Scientist: The target is Hcp, the tube protein of the type VI secretion system in Pseudomonadota.

Target sequence: MAIDVYIQIDGIKGESTDDLHKDWIECKTVDWEVLQPKSATASTGGGHTAERCEHKDIVFTKVADLASPLLLQNSSSGKTIPKAKFEFMRADGKGERVRYFEIELTNVMISSVKPSIESGEILNETVGLKYSTVKWKYTQQKQGGGTAGNTSGGWDLSTNKVI

Starting minibinder, 93 residues: GKKLDFDFDEDKSDEERIEMRALPFVYMMMVIRSFPDENRKEGLAVAREMAELFKKNYSPEEYESMKKKMIEYFDEYMGGDEEWKAIFLKIIN

The predicted pose of the binder on its target:
């Protein structure tokens, strides 16, 4: 089974032609060491939460596309973007593509854009995102297809509170 | 090949800091060149805005040094494209 990831960033179009993600930005990887799909509500009670209280960037990689000039410009200007949303797709037990994980961010800044320009390489970019709030939702799949249920959580980094 | 590193250390000389801003601009021009015609105008508008920010945020001497590096990088990565070079020069001047 293949796993695909897309991000929608307000005001910044990508090149996705996916039926469910038209004009979204196609991601190659998402680095979420600072985000655990199940941890925001279950493990937030620990006294040693310095990393959770720190404003950790979410980092994703992409091939250069229509979004690249605006990402570079927004990184240079420090503009705040109202929303960004990741959607993670996979094939279910019947081979149909389903959304199984979502991350929604608010008050987003493009903290970095790091292109790679080497001979013989496809033009790739590593993009960092800072944000004020994060919400996520995991949707469990049944072996034969369909949905078994979901769990969700969130955190407001500006107030240091669960949402 | 060269790597871009926008979060690089502050131990750099003024010339190195200028180089780190010049290369991303040329990279942006390379990406915009690859756009379909209907999207290229919007991309070029973004490039013009970015050039104006550099002119505003840097002294005339610093900006002239940046332009020199931009032209060097343009020639390295997109040399031979005279039509695109004319567009690029119009934007940075």
């Amino acid at each position: 089974m293949a796993i695909d990831v897309y991000i929608q960033i307000d005001g910044i179009k990508g090149e996705s032609t996916d039926d469910l993600h038209k004009d979204w930005i196609e991601c190659k990887t998402v680095d979420w060491e600072v985000l655990q799909p199940k941890s925001a509500t279950a493990s937030t009670g620990g006294g040693h939460t310095a990393e959770r209280c720190e404003h950790k960037d979410i980092v994703f990689t992409k091939v250069a596309d229509l979004a690249s000039p605006l990402l570079l410009q927004n990184s240079s200007s420090g503009k705040t973007i109202p929303k960004a949303k990741f959607e993670f797709m996979r094939a279910d037990g019947k081979g149909e593509r389903v959304r199984y994980f979502e991350i929604e961010l608010t008050n987003v800044m493009i903290s970095s854009v790091k292109p790679s320009i080497e001979s013989g390489e496809i033009l790739n970019e590593t993009v960092g995102l800072k944000y004020s709030t994060v919400k996520w939702k995991y949707t469990q799949q049944k072996q034969g297809g369909g949905t078994a249920g979901n769990t969700s959580g969130g955190w407001d980094l500006s107030t240091n509170k669960v949402i | 090949g060269k790597k871009l590193d926008f979060d690089f250390d502050e131990d750099k000389s003024d010339e190195e800091r200028i180089e780190m801003r010049a290369l991303p601009f040329v990279y942006m021009m390379m990406v915009i060149r690859s756009f379909p015609d209907e999207n290229r105008k919007e991309g070029l508008a973004v490039a013009r805005e970015m050039a104006e920010l550099f002119k505003k945020n840097y002294s005339p001497e610093e900006y002239e040094s940046m332009k020199k590096k931009m032209i060097e990088y343009f020639d390295e990565y997109m040399g031979g494209d005279e039509e695109w070079k004319a567009i690029f020069l119009k934007i940075i001047n």

Where is the site?

Colleague: It spans the target's helical stretch from Ser68 to Ser77, the loop before it, and strand residues between Ile110 and Lys130. All structures and binding outcomes here are computed predictions, not measurements.

Scientist: Give me a call on the binder substitution L53W: keep, cut, or indifferent?

Colleague: Keep; predicted binding improves. Leu53, in helix 2, has no steady target contact, while tryptophan packs against the target's Ser77. The larger ring probably bridges a gap. This becomes the best design so far, the reference for the next step.

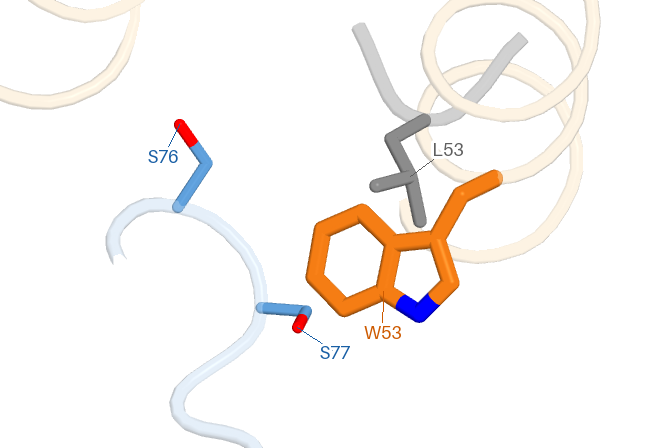
L53W near target Ser76 and Ser77, with the old side chain gray, the new one orange and target residues blue. Only one of the repeated predictions is pictured each time, with dashes for its possible hydrogen bonds; the discussion ignores those that don't recur across predictions.

Scientist: Is L4K with F6T and E49H an upgrade or a downgrade?

Colleague: A predicted downgrade, so we drop it. In strand 1, Leu4 loses the target's Ile117, and Phe6 loses Val113 and Pro115. Helix 2 gives up its hydrogen bond to target Gln73, and the pose shifts. Polar replacements plausibly suit that hydrophobic strand surface poorly.

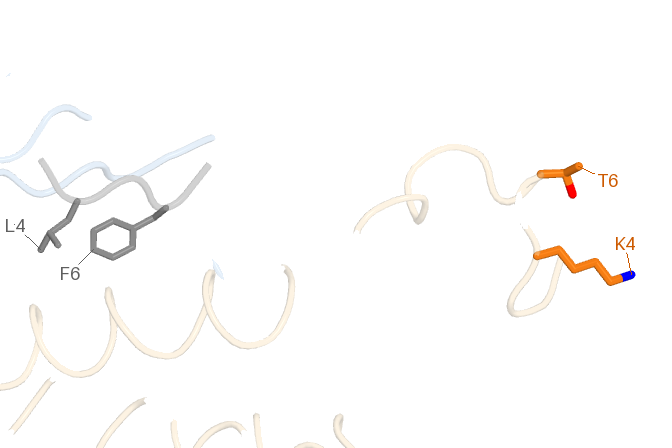
F6T and L4K, with the old binder laid onto the new pose and no target residue close enough to draw.

Scientist: Is D7R with Y27L and M28I worth synthesizing for tighter binding?

Colleague: No, it is predicted to bind far worse, with no reliable placement. Asp7 in strand 1 normally forms a salt bridge with target Lys114, which arginine could repel. In helix 1, Tyr27 and Met28 share the target's Leu72, and Tyr27 hydrogen-bonds to Glu125, which leucine's side chain cannot do.

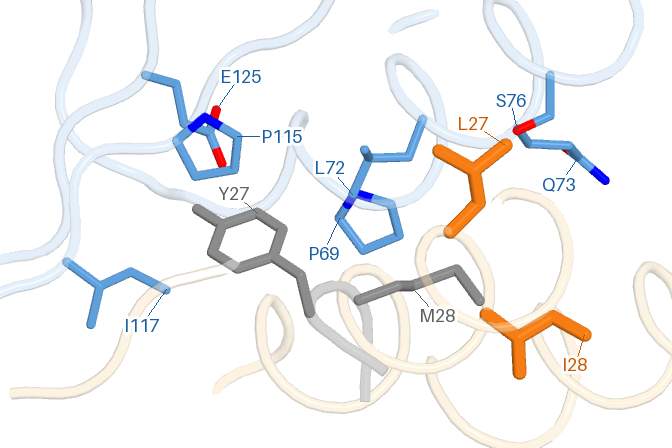
Y27L and M28I laid onto the earlier pose, near target Pro69, Leu72, Pro115 and Glu125.

Scientist: What would you anticipate from M78V?

Colleague: Essentially no predicted change. Neither side chain at this helix 3 position steadily touches the target. Methionine stays.

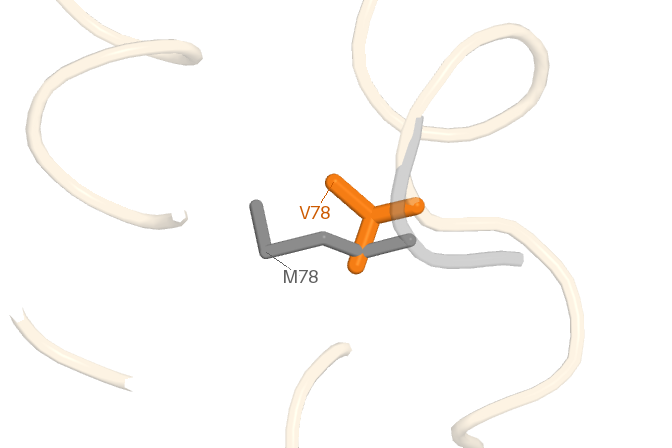
M78V, with no target residue close enough to draw.

Scientist: What is the expected outcome of K2Y, D7L and Y27H?

Colleague: Likely impaired binding, so they are discarded. Strand 1 loses Lys2's backbone hydrogen bond to target Ile117, and Leu7 trades the Lys114 salt bridge for packing on Ser111. In the shifted pose, the smaller His27 keeps target Pro115 and the Glu125 hydrogen bond, but loses Leu72, Ile117 and Leu123.

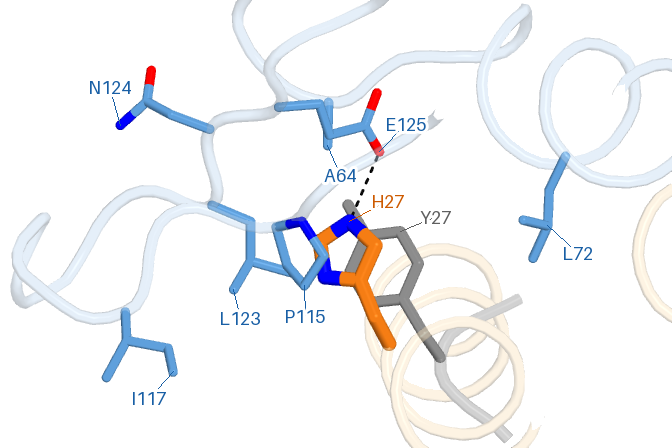
Y27H near target Leu72, Pro115, Ile117, Leu123 and Glu125.

Scientist: And K2Y, K3T and Y27H: keep or cut?

Colleague: Cut; modelled binding worsens. The pose moves, and the backbone bond to target Ile117 goes, as does Lys3's glancing contact. His27 retains most of tyrosine's partners except Ile117, and binder Phe6 gains target Met109. Preserving the Glu125 hydrogen bond seems insufficient, though K2Y could share the blame.

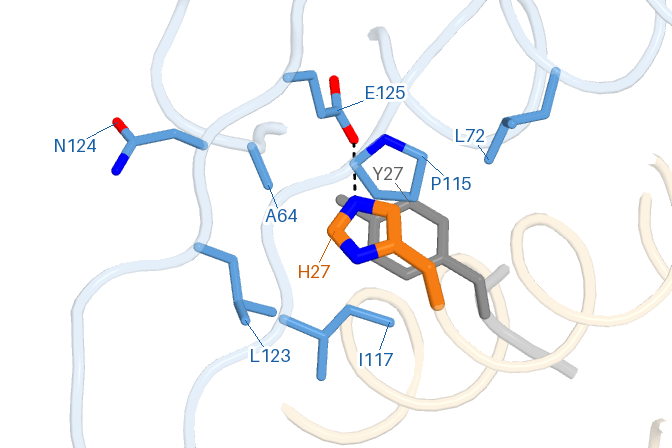
Y27H beside target Leu72, Pro115, Leu123 and Glu125.

Scientist: Upgrade or downgrade for F6M, F35H and M50W?

Colleague: A large predicted downgrade, with no dependable pose, so we leave it. The substitutions alter Phe6 on the target's Val113 and Pro115, loop residue Phe35 on Asp65, Leu66 and Pro69, and helix 2's Met50 on Gln73. Lost hydrophobic packing or crowding by tryptophan could be responsible.

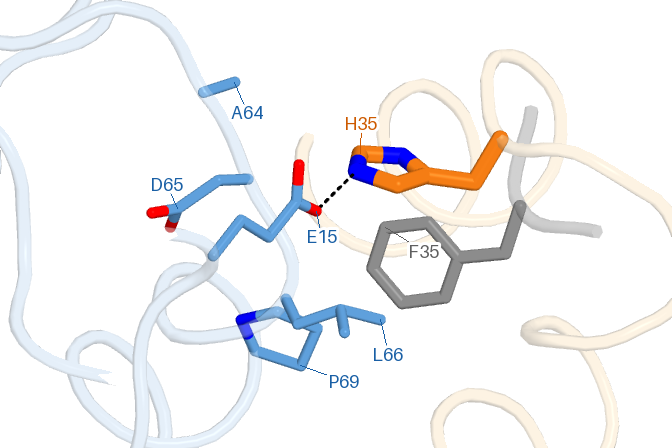
F35H near target Asp65, Leu66 and Pro69.

Scientist: Would M28Q, E49F and M50W be worth making?

Colleague: No, predicted binding is much worse, and the placement is uncertain. Glutamine puts a polar group where Met28 meets target Pro69 and Leu72. Phenylalanine cannot replace Glu49's hydrogen bond to target Gln73, and bulky rings side by side may crowd that helix.

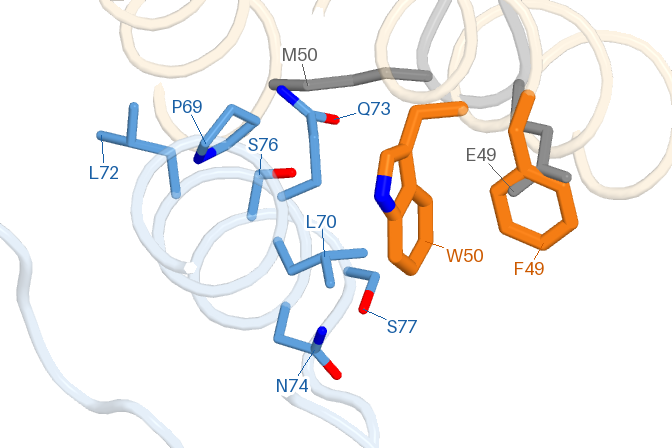
M50W and E49F near target Pro69, Leu72 and Gln73.

Scientist: What if you tried I32A?

Colleague: I would expect a steep decline, and no convincing pose emerges. Ile32 in helix 1 rests on target Pro69. That contact alone hardly explains so large an effect; alanine may also leave a cavity in the binder. Isoleucine stays.

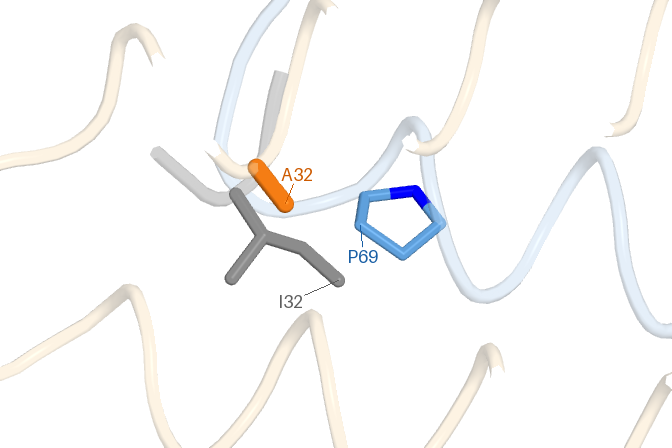
I32A beside target Pro69.

Scientist: How does N39K compare with the best design so far?

Colleague: Likely comparable, so it isn't adopted. Both side chains pack from helix 2 onto target Leu66, suggesting the charge matters little. Binder Met30 picks up target Ile117 without evident benefit.

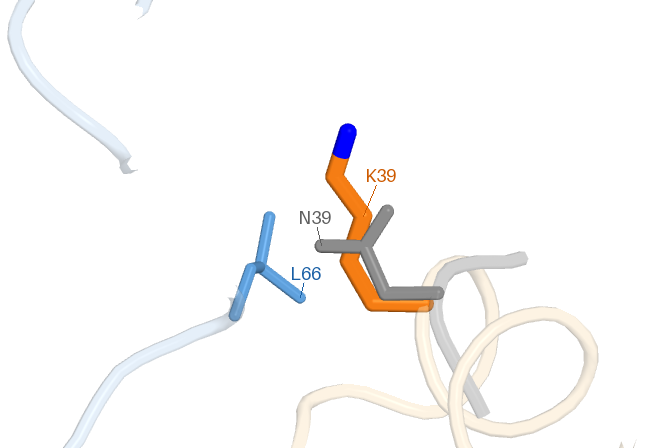
N39K beside target Leu66.

Scientist: Your call on D5G, F6N and Y27K?

Colleague: Cut; computed binding worsens. The pose shifts, Gly5 only grazes the target, and Asn6 loses its Val113 and Pro115. Lys27 packs on target Pro115 and hydrogen-bonds to its backbone, but gives up tyrosine's other partners. Losing the aromatic surfaces probably hurts, and glycine may loosen the strand.

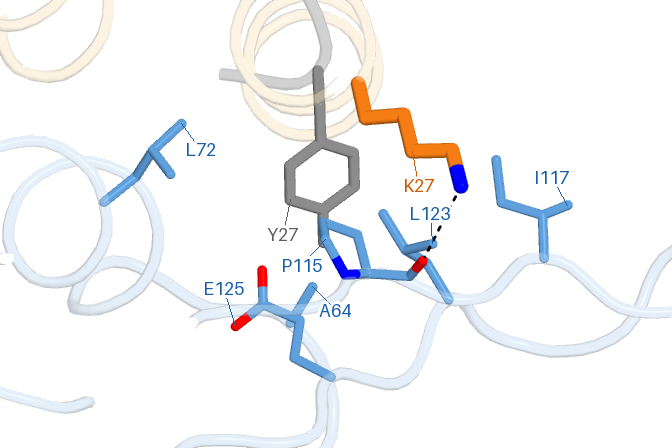
Y27K near target Leu72, Pro115 and Glu125.

Scientist: Are S34Q, F35L and G43S an upgrade or a downgrade?

Colleague: A predicted upgrade, and all are carried forward. The longer Gln34, ending helix 1, newly reaches target Leu123. Leu35 keeps Asp65 and Leu66 but releases Pro69, which Ser43 in helix 2 now brushes. The pose shifts, bringing binder Met30 and Tyr77 onto target Ile117, and Val31 onto Ser68. The gain may come from this resettling.

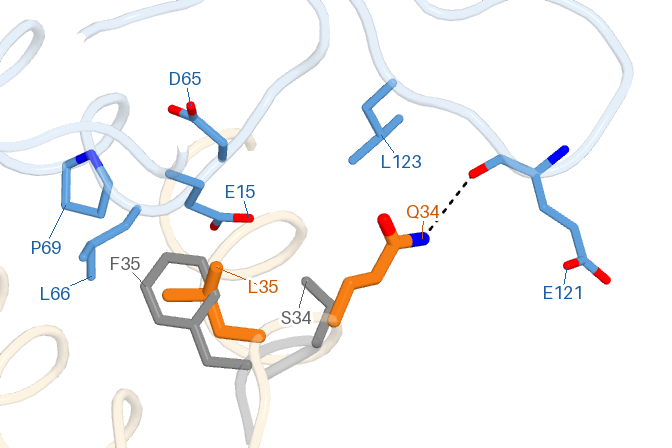
F35L and S34Q near target Asp65, Leu66, Pro69 and Leu123.

Scientist: Should I synthesize R21Q with M30R and F54T?

Colleague: No, it is predicted to bind far worse. Arg21 in helix 1 and Phe54 in helix 2 both engage target Ser76; glutamine loses the backbone hydrogen bond, and threonine loses contact. Arg30 keeps target Ile117 but not Leu123. As the pose moves, binder Met50 also leaves target Leu72. Shrinking Phe54 may undermine that region.

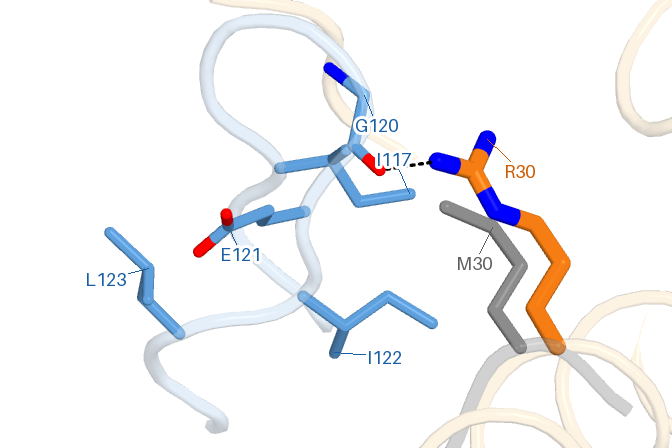
M30R near target Ile117, Ile122 and Leu123.

Scientist: What do you anticipate for D5N, P24V and M28V?

Colleague: A large predicted improvement, giving a new best design so far. Asn5 gains packing on target Lys114. In helix 1, Val24 sits against target Leu72, which proline only skims, while Val28 retains Pro69 and Leu72. In the adjusted pose, binder Lys2 and Leu4 form backbone hydrogen bonds with target Ile117 and Pro115, although Tyr27 and Met30 lose Leu123, and Ile32 loses Pro69. Compact valines may let the strands pair better, but no substitution can be credited alone.

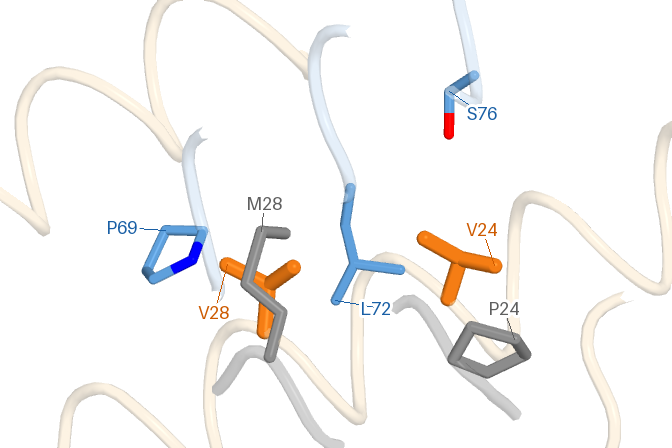
M28V and P24V near target Pro69, Leu72 and Ser76.

Scientist: What is the expected outcome of Q34T?

Colleague: Likely comparable, and glutamine stays. Gln34 now packs on target Ile122 and hydrogen-bonds to its backbone. The shorter threonine does neither, so those contacts appear dispensable.

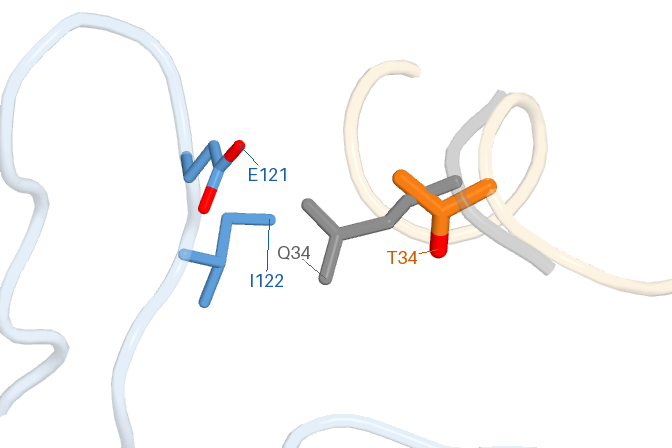
Q34T near target Glu121 and Ile122.

Scientist: K3T, R21E and M30L: keep, cut, or indifferent?

Colleague: Indifferent; predicted binding is flat, so we pass. Positions 3 and 30 make only light contact either way. Despite the charge reversal, Glu21 still hydrogen-bonds to target Ser76. Binder Trp53 gains that serine while Phe8 loses target Ser112 and Val113, perhaps an even trade.

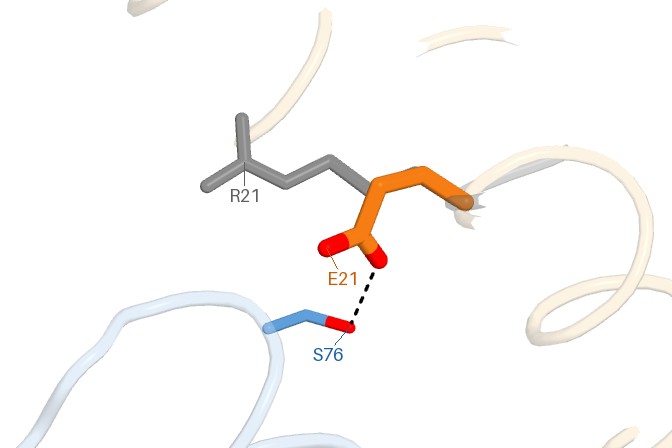
R21E beside target Ser76.

Scientist: Is M30K with V46L and E49Q an upgrade or a downgrade?

Colleague: A predicted downgrade, so it is set aside. Lys30 gains packing on target Ile117 and Ile122 and a hydrogen bond to Gly120's backbone, and Gln49 preserves the bond to Gln73. But Leu46 in helix 2 keeps only target Leu70, losing Pro69 and Gln73. Valine may fit that helix better.

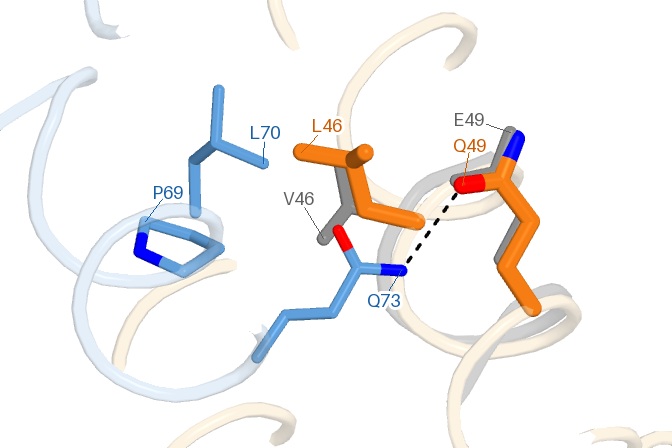
V46L and E49Q near target Pro69, Leu70 and Gln73.

Scientist: Which design is best overall?

Colleague: The one combining D5N, P24V, M28V, S34Q, F35L, G43S and L53W. Its modelled interface is confident, and its predicted binding is far better than at the start.

Final sequence: GKKLNFDFDEDKSDEERIEMRALVFVYVMMVIRQLPDENRKESLAVAREMAEWFKKNYSPEEYESMKKKMIEYFDEYMGGDEEWKAIFLKIIN

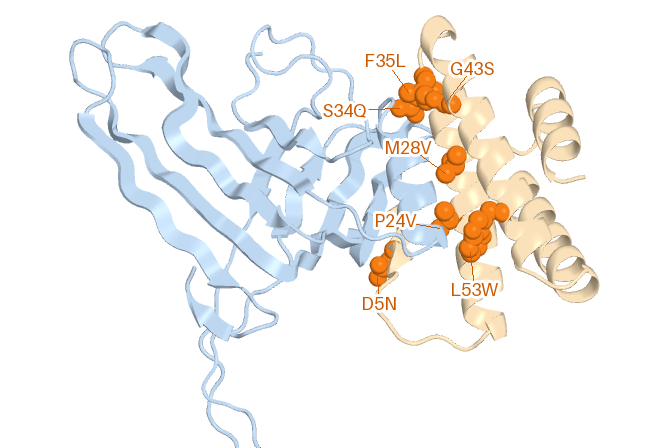
The final complex, with the target pale blue, the binder pale orange and side chains that differ from the start as orange spheres.

Scientist: So what does this target want from a binder?

Colleague: The predictions favor a binder strand that pairs with the target's backbone from Ser111 to Ile117, presenting hydrophobic Leu4, Phe6 and Phe8, with Asp9 forming a salt bridge to target Lys130. Binder Tyr27 combines aromatic packing on target Leu72 and Pro115 with a hydrogen bond to Glu125.

Against the target helix, they favor compact hydrophobic side chains at binder positions 24, 28, 31 and 46, a hydrogen-bonding partner for Gln73 at 49, and aromatics at 53 and 54 over Ser77 and Ser76. Leu35 covers the target's loop, while binder positions 34, 39 and 78 tolerate the single substitutions tried.

They argue against shrinking binder Ile32 to alanine. Less certainly, because these changes only come in combinations, they argue against replacing Phe6 or Tyr27, or putting tryptophan at position 50.